# A nanobody against a putative Se/S carrier domain from Treponema

## The target and its site

Our target is a Treponema protein containing a putative Se/S carrier protein-like domain, and this sequence may be just one domain of it.

Target: MKNYYVFLPDSKTALKLYGLIKKEGIKCTMAPTPREAEACCGVSILYYDFSDTDKIKEIIEEEGIKISKFWESEKIFNPERNKFC

The site combines a lysine-rich helix, a largely hydrophobic patch of strand and some neighboring loops. Our binder is a nanobody of 121 residues.

Starting design: QVQLVESGGGLVQAGGSLRLSCAASGRTFGELLEGWFRQAPGKEREFVAVVDFLMDDPDYAHSVKGRFTISRDNAKNTVYLQMNSLKPEDTAVYYCAVLVRDSGGRFEIYWGQGTQVTVSS

Modelled complex:
């Protein structure tokens, strides 16, 4: 199982995007940005289904939300990790 | 733990105004981000407004910009939502939300129980 992230500049932006994504019925949560992706203190939206990515991008564009990047990580049950943005 | 007590909901005619209040109690330290969401019958809960507690820098859903104003009273640890020029589509249960960062650095969202706002035409 893979985890998918949208890295955000602050918690205010994250809560706004979280609420807009949840409105579409998409499973997500607010999470610290993974340490392997950034040095410290980031905030992200964590979501679980890659097929939701296009809808999330649409929301970001429609609302003019500033993001840092999209990011993907492997779960503990997969010993290899893949990174992409 | 944070407890949220909402008030100010009710029935109002279109074009009218209401002010919702959200009083937070319990542990309120850390980065506190306070906001409002709403859920209309048969719809998902949607974002309405948010304010960064430290920056006093609000943001709004497009559908409510210019009509709703989020504010806070630091002495009372209370967040307000002033709703003006109300429309029937604003009819919903309004939920207060507080974002905190727990001792482990994880984010938690605390929700109030909701207050009904009904806007009649």
């Amino acid at each position: 199982m893979k985890n998918y992230y949208v890295f955000l500049p602050d918690s205010k932006t994250a809560l706004k995007l979280y609420g807009l994504i949840k409105k579409e019925g998409i499973k997500c949560t607010m999470a610290p940005t993974p340490r392997e992706a950034e040095a410290c203190c980031g905030v992200s939206i964590l979501y679980y289904d890659f097929s939701d990515t296009d809808k999330i991008k649409e929301i970001i564009e429609e609302e003019g939300i500033k993001i840092s990047k999209f990011w993907e990580s492997e779960k503990i049950f997969n010993p290899e990790r893949n990174k992409f943005c | 733990q944070v407890q949220l007590v909402e008030s100010g909901g009710g029935l109002v005619q279109a074009g009218g105004s209401l002010r919702l209040s959200c009083a937070a109690s319990g542990r309120t330290f850390g980065e506190l981000l306070e906001g409002w969401f709403r859920q209309a019958p048969g719809k998902e809960r949607e974002f309405v407004a948010v304010v960064d507690f430290l920056m006093d820098d609000p943001d709004y859903a497009h559908s409510v910009k210019g009509r709703f104003t989020i504010s806070r009273d630091n002495a009372k640890n209370t967040v307000y939502l002033q709703m003006n020029s109300l429309k029937p589509e604003d009819t919903a249960v309004y939920y207060c939300a507080v974002l905190v960062r727990d001792s482990g650095g994880r984010f938690e969202i605390y929700w109030g129980q909701g207050t009904q706002v009904t806007v009649s035409s």

Numbering runs sequentially along each chain and follows no antibody scheme. Every structure and every effect on binding here is a computed estimate, and nothing has been measured.

At the outset, the binder's CDR1, CDR2 and framework meet the target helix from Ser11 to Lys23, while CDR3 reaches the target's Tyr18, Met30, Ala31, Pro32 and Val43. Each new design makes its replacements in the best design so far.

## The helix face and the CDR3 loop

If we introduce Leu33Tyr and Asp59Glu, the predicted verdict is weaker binding. Leu33, in CDR1, rests against the target's Ser11, Lys12 and Leu15, and Asp59, in CDR2, forms a salt bridge with target Lys16. The variant cannot be placed reliably, so its contacts are unknown. Both side chains grow, and either might crowd the helix. We keep the starting design.

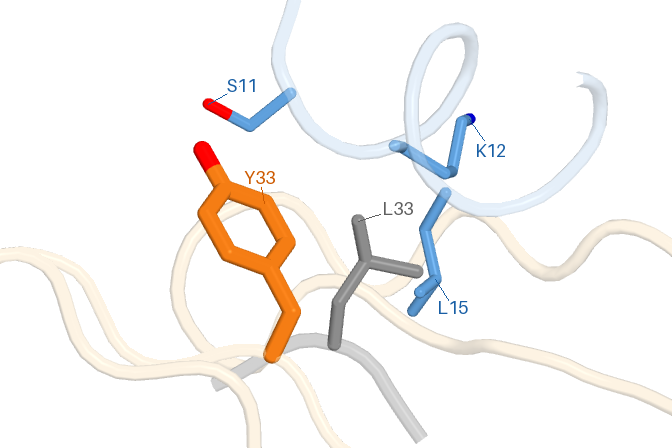
Leu33Tyr beside target Ser11, Lys12 and Leu15, with the old side chain gray, the new one orange and the target's residues blue. Each close-up shows one of several predicted models, with close polar atoms joined by dashes; a bond that most other predictions lack is treated as absent in the text.

With Ser103Arg and Gly104Asn in place, predicted binding is stronger than for the starting design. Neither CDR3 position has a steady contact beforehand. Afterward Arg103 still has none, and Asn104 only grazes target Lys83. The contacts do little to explain the gain, but both replacements go forward.

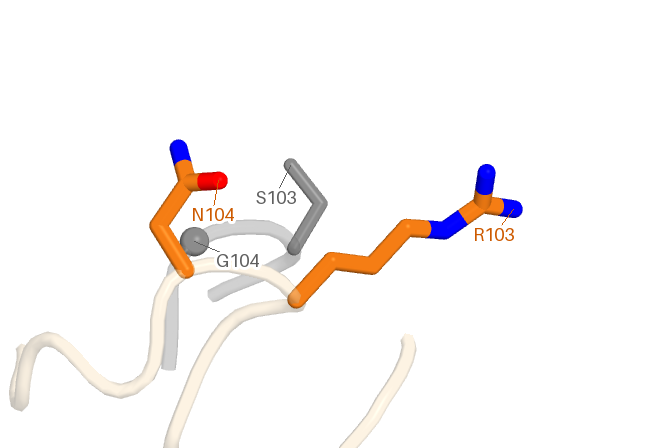
Gly104Asn and Ser103Arg, with no target residue near enough to be drawn.

The pair Asp59Phe and Phe107Met is predicted to fall far short of the best design so far. Phenylalanine at 59 cannot form the salt bridge to target Lys16. In CDR3, flexible methionine replaces a ring that covers the target's Met30, Ala31, Pro32 and Val43. No dependable pose emerges, and either change could be responsible.

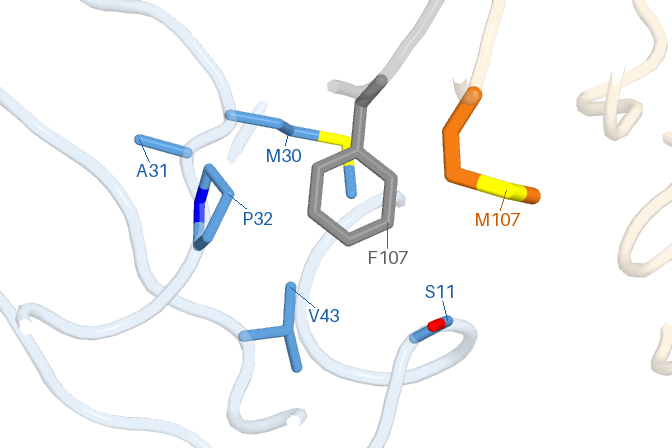
Phe107Met laid onto the earlier design's pose, near target Met30, Ala31, Pro32 and Val43.

The design with Asp57Ser and Phe107Pro is modelled as a severely compromised binder. Asp57, in CDR2, holds target Lys12 through a salt bridge and a backbone hydrogen bond, and serine lacks its charge. Proline at 107 offers the strand patch less surface and constrains the loop. The pose is again uncertain, so these are only plausible causes.

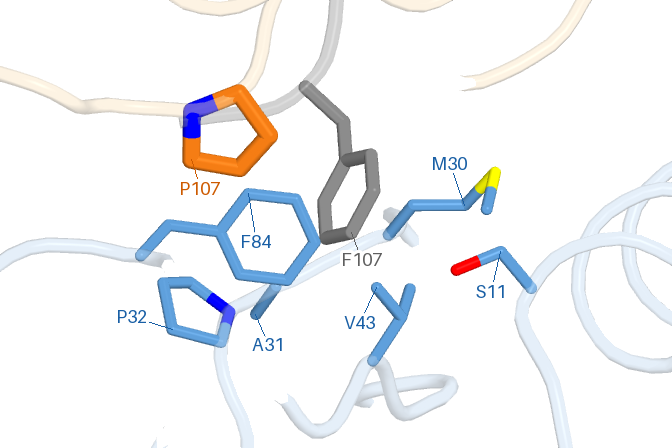
Phe107Pro near target Met30, Ala31, Pro32 and Val43.

If Leu33Ala is introduced alone, binding is predicted to improve. Where leucine touches target Ser11, Lys12 and Leu15, alanine keeps only Ser11. Meanwhile the binder's Val50 reaches target Leu15 and its Leu99 reaches target Ser11, while its Glu44 leaves target Gly25 and its Tyr60 loses a backbone hydrogen bond with target Lys16. A small side chain presumably lets the surfaces settle together differently. We keep Ala33.

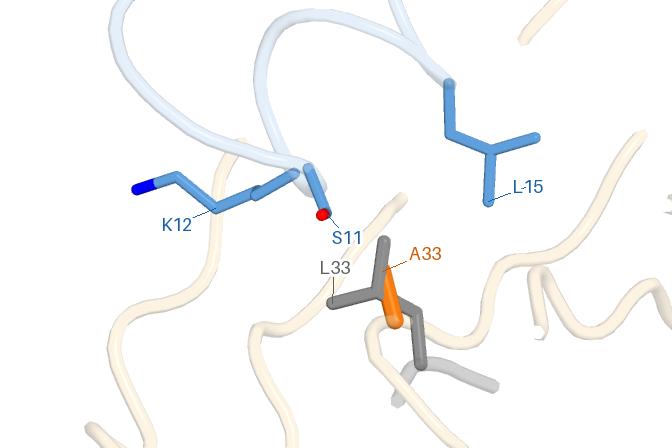
Leu33Ala beside target Ser11, Lys12 and Leu15.

With Phe29Leu and Arg103Lys in place, expected binding is about the same. Position 29, in CDR1, has no steady contact with either side chain, and Lys103 merely brushes target Lys83. These are conservative changes away from the main contacts, and neither is kept.

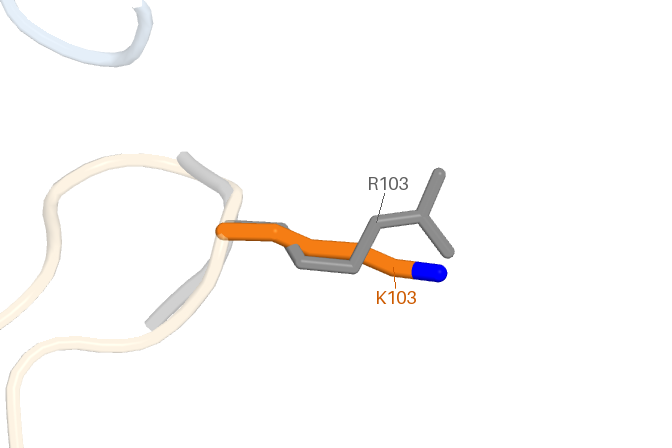
Arg103Lys, with no target residue within drawing range.

## The strand patch and the CDR2 side

Together, Asp102Leu and Phe107Leu are predicted to outperform the best design so far. Position 102 stays clear of the target, and Leu107 covers the same Met30, Ala31, Pro32 and Val43 as phenylalanine, so this target patch does not seem to need a ring. The binder's Arg101 now lies against target Cys41 and hydrogen bonds to its backbone. On the other side of the ledger, binder Leu99 leaves target Ser11, and binder Asp52 nears the like-charged target Asp10. CDR3 may be seated better, though we cannot credit either replacement alone. Both go forward.

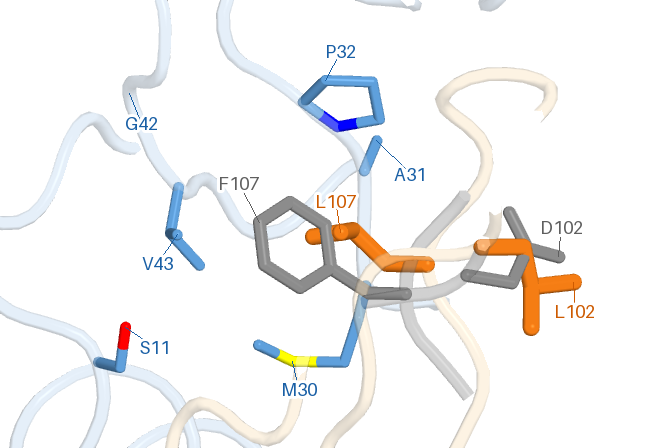
Phe107Leu and Asp102Leu, with target Met30, Ala31, Pro32, Gly42 and Val43.

The design carrying Leu32Ile and Asp59Glu behaves, in the model, as a much poorer binder. Leu32, in CDR1, skims target Ser11 and Val43, whereas isoleucine presses against Ser11. Glu59 keeps the salt bridge to target Lys16 but lies against target Lys12, which also gains a salt bridge from binder Asp52. These contacts do not explain the loss. Glu59 has now appeared in two weaker designs, which makes it suspect, although it has company in both.

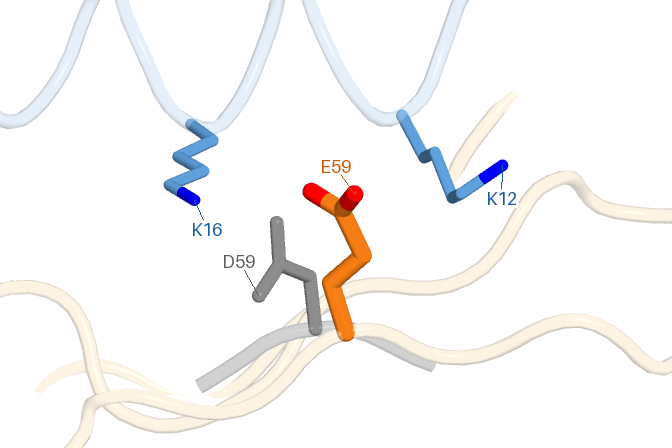
Asp59Glu beside target Lys12 and Lys16.

If Glu34His and Pro58Thr are introduced, the computed verdict is an improvement. Before and after, position 34 in CDR1 just reaches target Leu15, and position 58 in CDR2 just reaches target Lys12. Removing a charge near a leucine, or freeing the backbone between the binder's two aspartates, might help, but the contacts show no cause. We carry both forward.

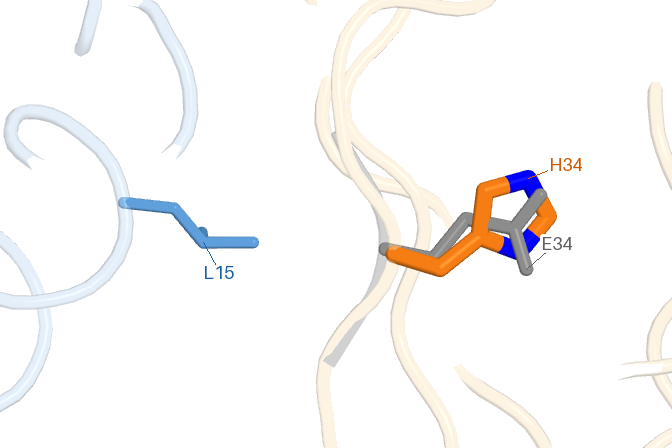
Glu34His beside target Leu15.

With Arg106Asp in place, predicted binding matches the best design so far. Arginine here in CDR3 has no steady partner, and aspartate only grazes target Pro32. Binder Asp52 also gains a hydrogen bond to the backbone of target Lys12. Charge at 106 appears to matter little, and Arg106 stays.

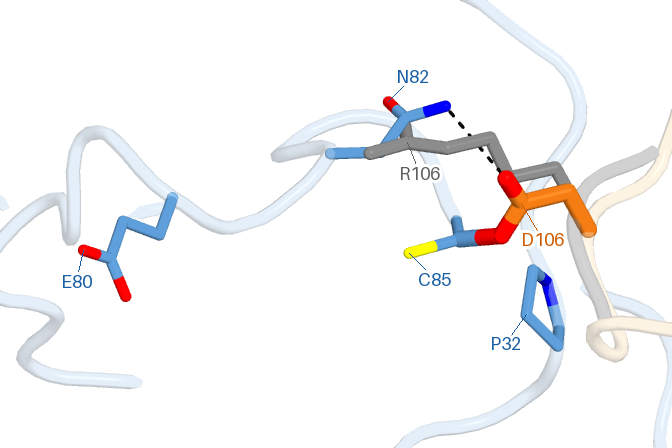
Arg106Asp near target Pro32, Glu80, Asn82 and Cys85.

## Around target Lys12 and the CDR3 contacts

The combination of Asp57Pro and Ile109Ser is predicted to underperform badly. Proline gives up the salt bridge to target Lys12 and restricts the CDR2 backbone. Ile109, in CDR3, nestles among the target's Leu15, Tyr18 and Met30, a hydrophobic setting that small, polar serine should suit poorly. The complex cannot be modelled with confidence, and the blame remains undivided.

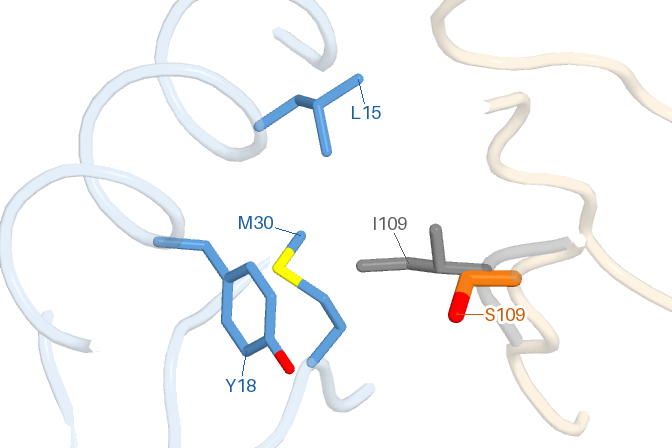
Ile109Ser laid onto the earlier design's pose, near target Leu15, Tyr18 and Met30.

The design with Asp57Ser alone is modelled as equivalent to the best design so far. Serine stays against target Lys12 and trades the salt bridge for a hydrogen bond, so a neutral polar partner seems enough. This points toward proline in the earlier Asp57Ser and Phe107Pro design, although the background has since changed. We retain Asp57.

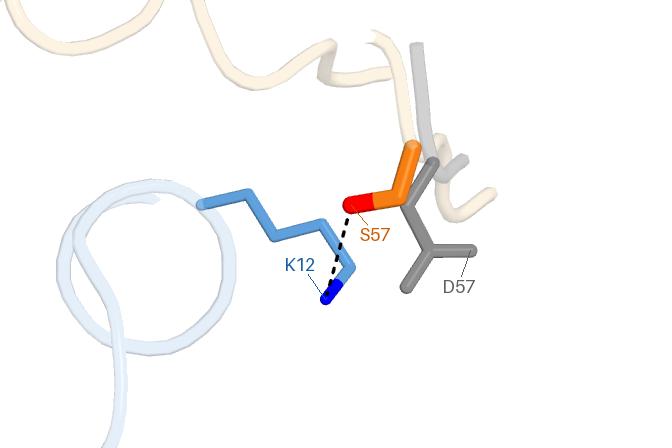
Asp57Ser beside target Lys12.

If we introduce Val51Ile and Gly105Asp, the prediction is essentially no change. Either residue at 51, in CDR2, has only marginal contact with target Lys12. Gly105, in CDR3, skims target Pro32 and Asn82, while aspartate leans on Pro32, and binder Arg101 adds a hydrogen bond to the backbone of target Gly42. The extra contacts bring no evident gain, and neither replacement is kept.

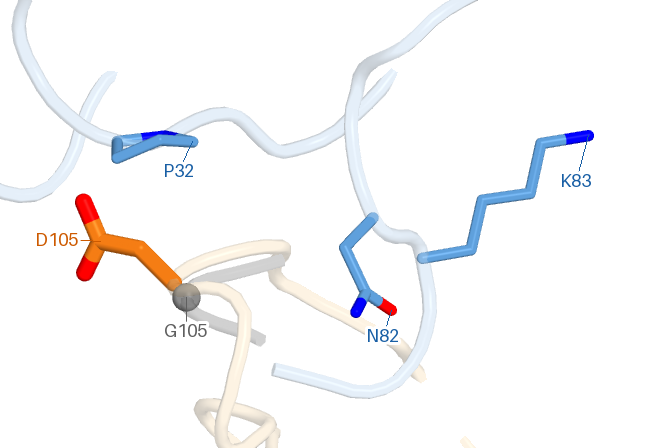
Gly105Asp near target Pro32, Asn82 and Lys83.

With Asp57Gly and Arg101Ser in place, expected binding is far weaker. Glycine hardly reaches target Lys12 and, unlike serine, has no side chain to hydrogen bond with it. Ser101 gives up arginine's contacts with target Cys41 and meets target Phe84 instead. Two separate attachments are weakened at once, and either could account for the drop.

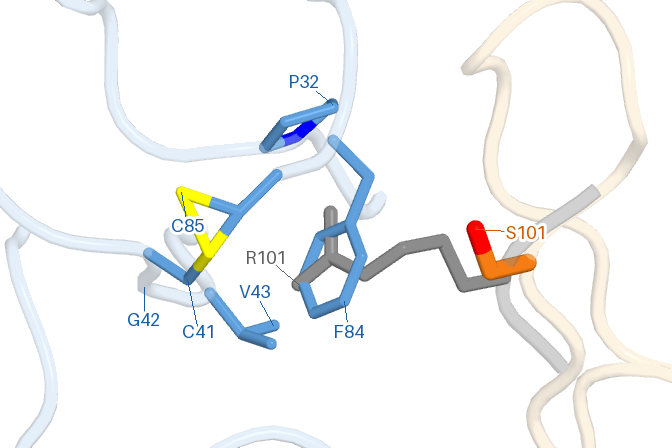
Arg101Ser near target Cys41, Gly42, Phe84 and Cys85.

## CDR1 and the surface around target Met30

The pair Leu32Arg and Ala33Ser is predicted to land far below the best design so far. Arg32 brushes target Ser11 but loses leucine's light touch on target Val43. Ser33 keeps alanine's contact with Ser11 and adds hydrogen bonds to it and to the backbone of target Lys12, while binder Leu99 regains Ser11. So more hydrogen bonds need not mean a better design. The contacts leave the loss unexplained, though shedding water from polar groups, or adding positive charge near a lysine-rich helix, may be costly.

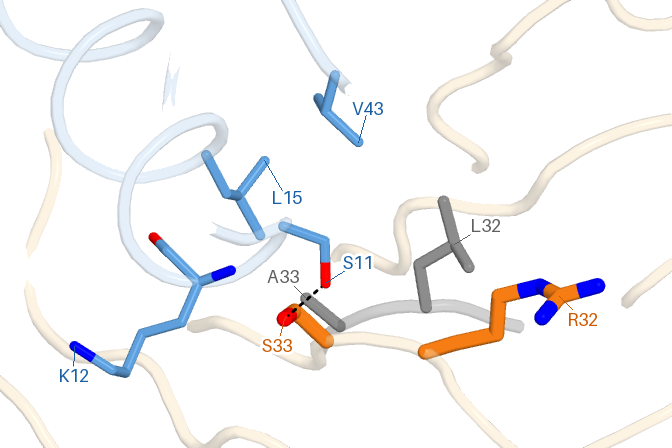
Ala33Ser and Leu32Arg beside target Ser11, Lys12, Leu15 and Val43.

The design with Leu107Ile behaves computationally much like the best design so far. Isoleucine keeps target Met30, Ala31 and Pro32 but loses Val43, and binder Asp57 loses its salt bridge to target Lys12. The patch apparently accepts either branched hydrophobic side chain. Leu107 stays.

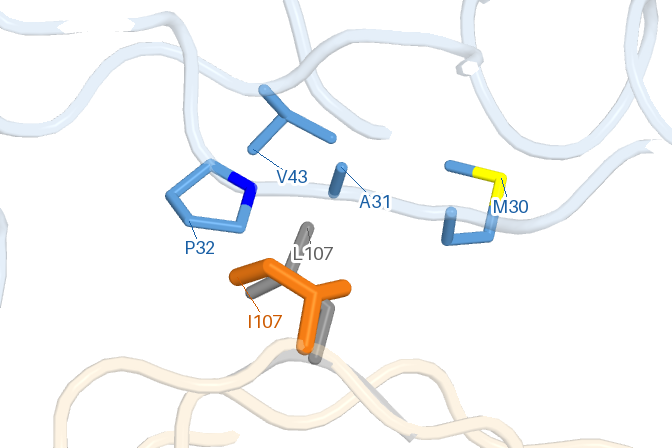
Leu107Ile beside target Met30, Ala31, Pro32 and Val43.

If Thr58Gln and Leu99Trp are introduced, the predicted verdict is a large impairment. Thr58 only grazes target Lys12, whereas Leu99, in CDR3, sits against target Met30. No trustworthy pose is found. Tryptophan may be too bulky for that space, but we cannot exclude a role for glutamine.

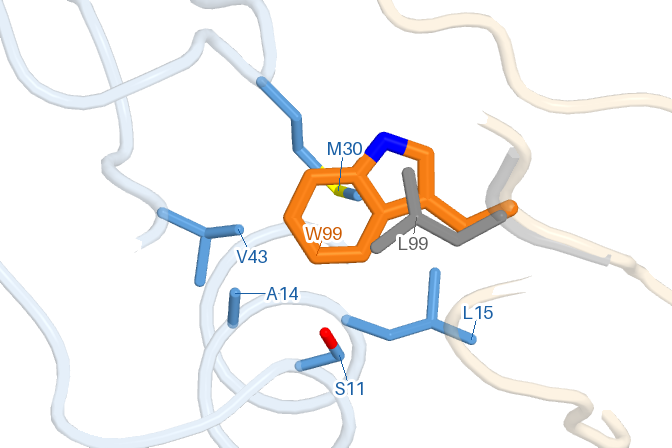
Leu99Trp near target Ser11, Ala14, Leu15, Met30 and Val43.

## The whole interface

The best design overall carries Leu33Ala, Glu34His, Pro58Thr, Asp102Leu, Ser103Arg, Gly104Asn and Phe107Leu. It is predicted to bind far better than the start, with a confidently modelled interface.

Final design: QVQLVESGGGLVQAGGSLRLSCAASGRTFGELAHGWFRQAPGKEREFVAVVDFLMDDTDYAHSVKGRFTISRDNAKNTVYLQMNSLKPEDTAVYYCAVLVRLRNGRLEIYWGQGTQVTVSS

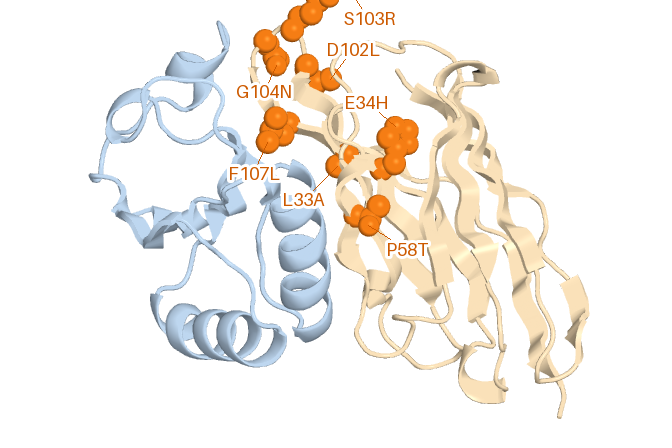
The final complex, with the target pale blue, the binder pale orange and side chains that differ from the start as orange spheres.

So what does this target want? On its strand patch and adjoining helix, the predictions favor medium-sized hydrophobic side chains: binder Leu99 against target Met30, leucine or isoleucine at 107 over target Met30 to Pro32, and Ile109 among target Leu15, Tyr18 and Met30. At binder position 33, facing target Ser11, they favor small, nonpolar alanine.

For the target's lysines, the predictions favor polar partners: aspartate or serine at binder position 57 for Lys12, and Asp59 for Lys16. The final model also has binder Arg101 holding the backbone of target Cys41. Binder residues that are never varied complete the interface, with Phe37, Phe47 and Val50 along the helix, Glu44 and Glu46 at target Lys23, and His62 hydrogen bonding to target Glu63.

The predictions counsel against replacing binder Leu32, Asp59 or Arg101, against tyrosine or serine at 33, glycine or proline at 57, tryptophan at 99, proline or methionine at 107, and serine at 109. Each of those warnings comes from a paired replacement, so we hold them more loosely than the single-change results at 33, 57 and 107.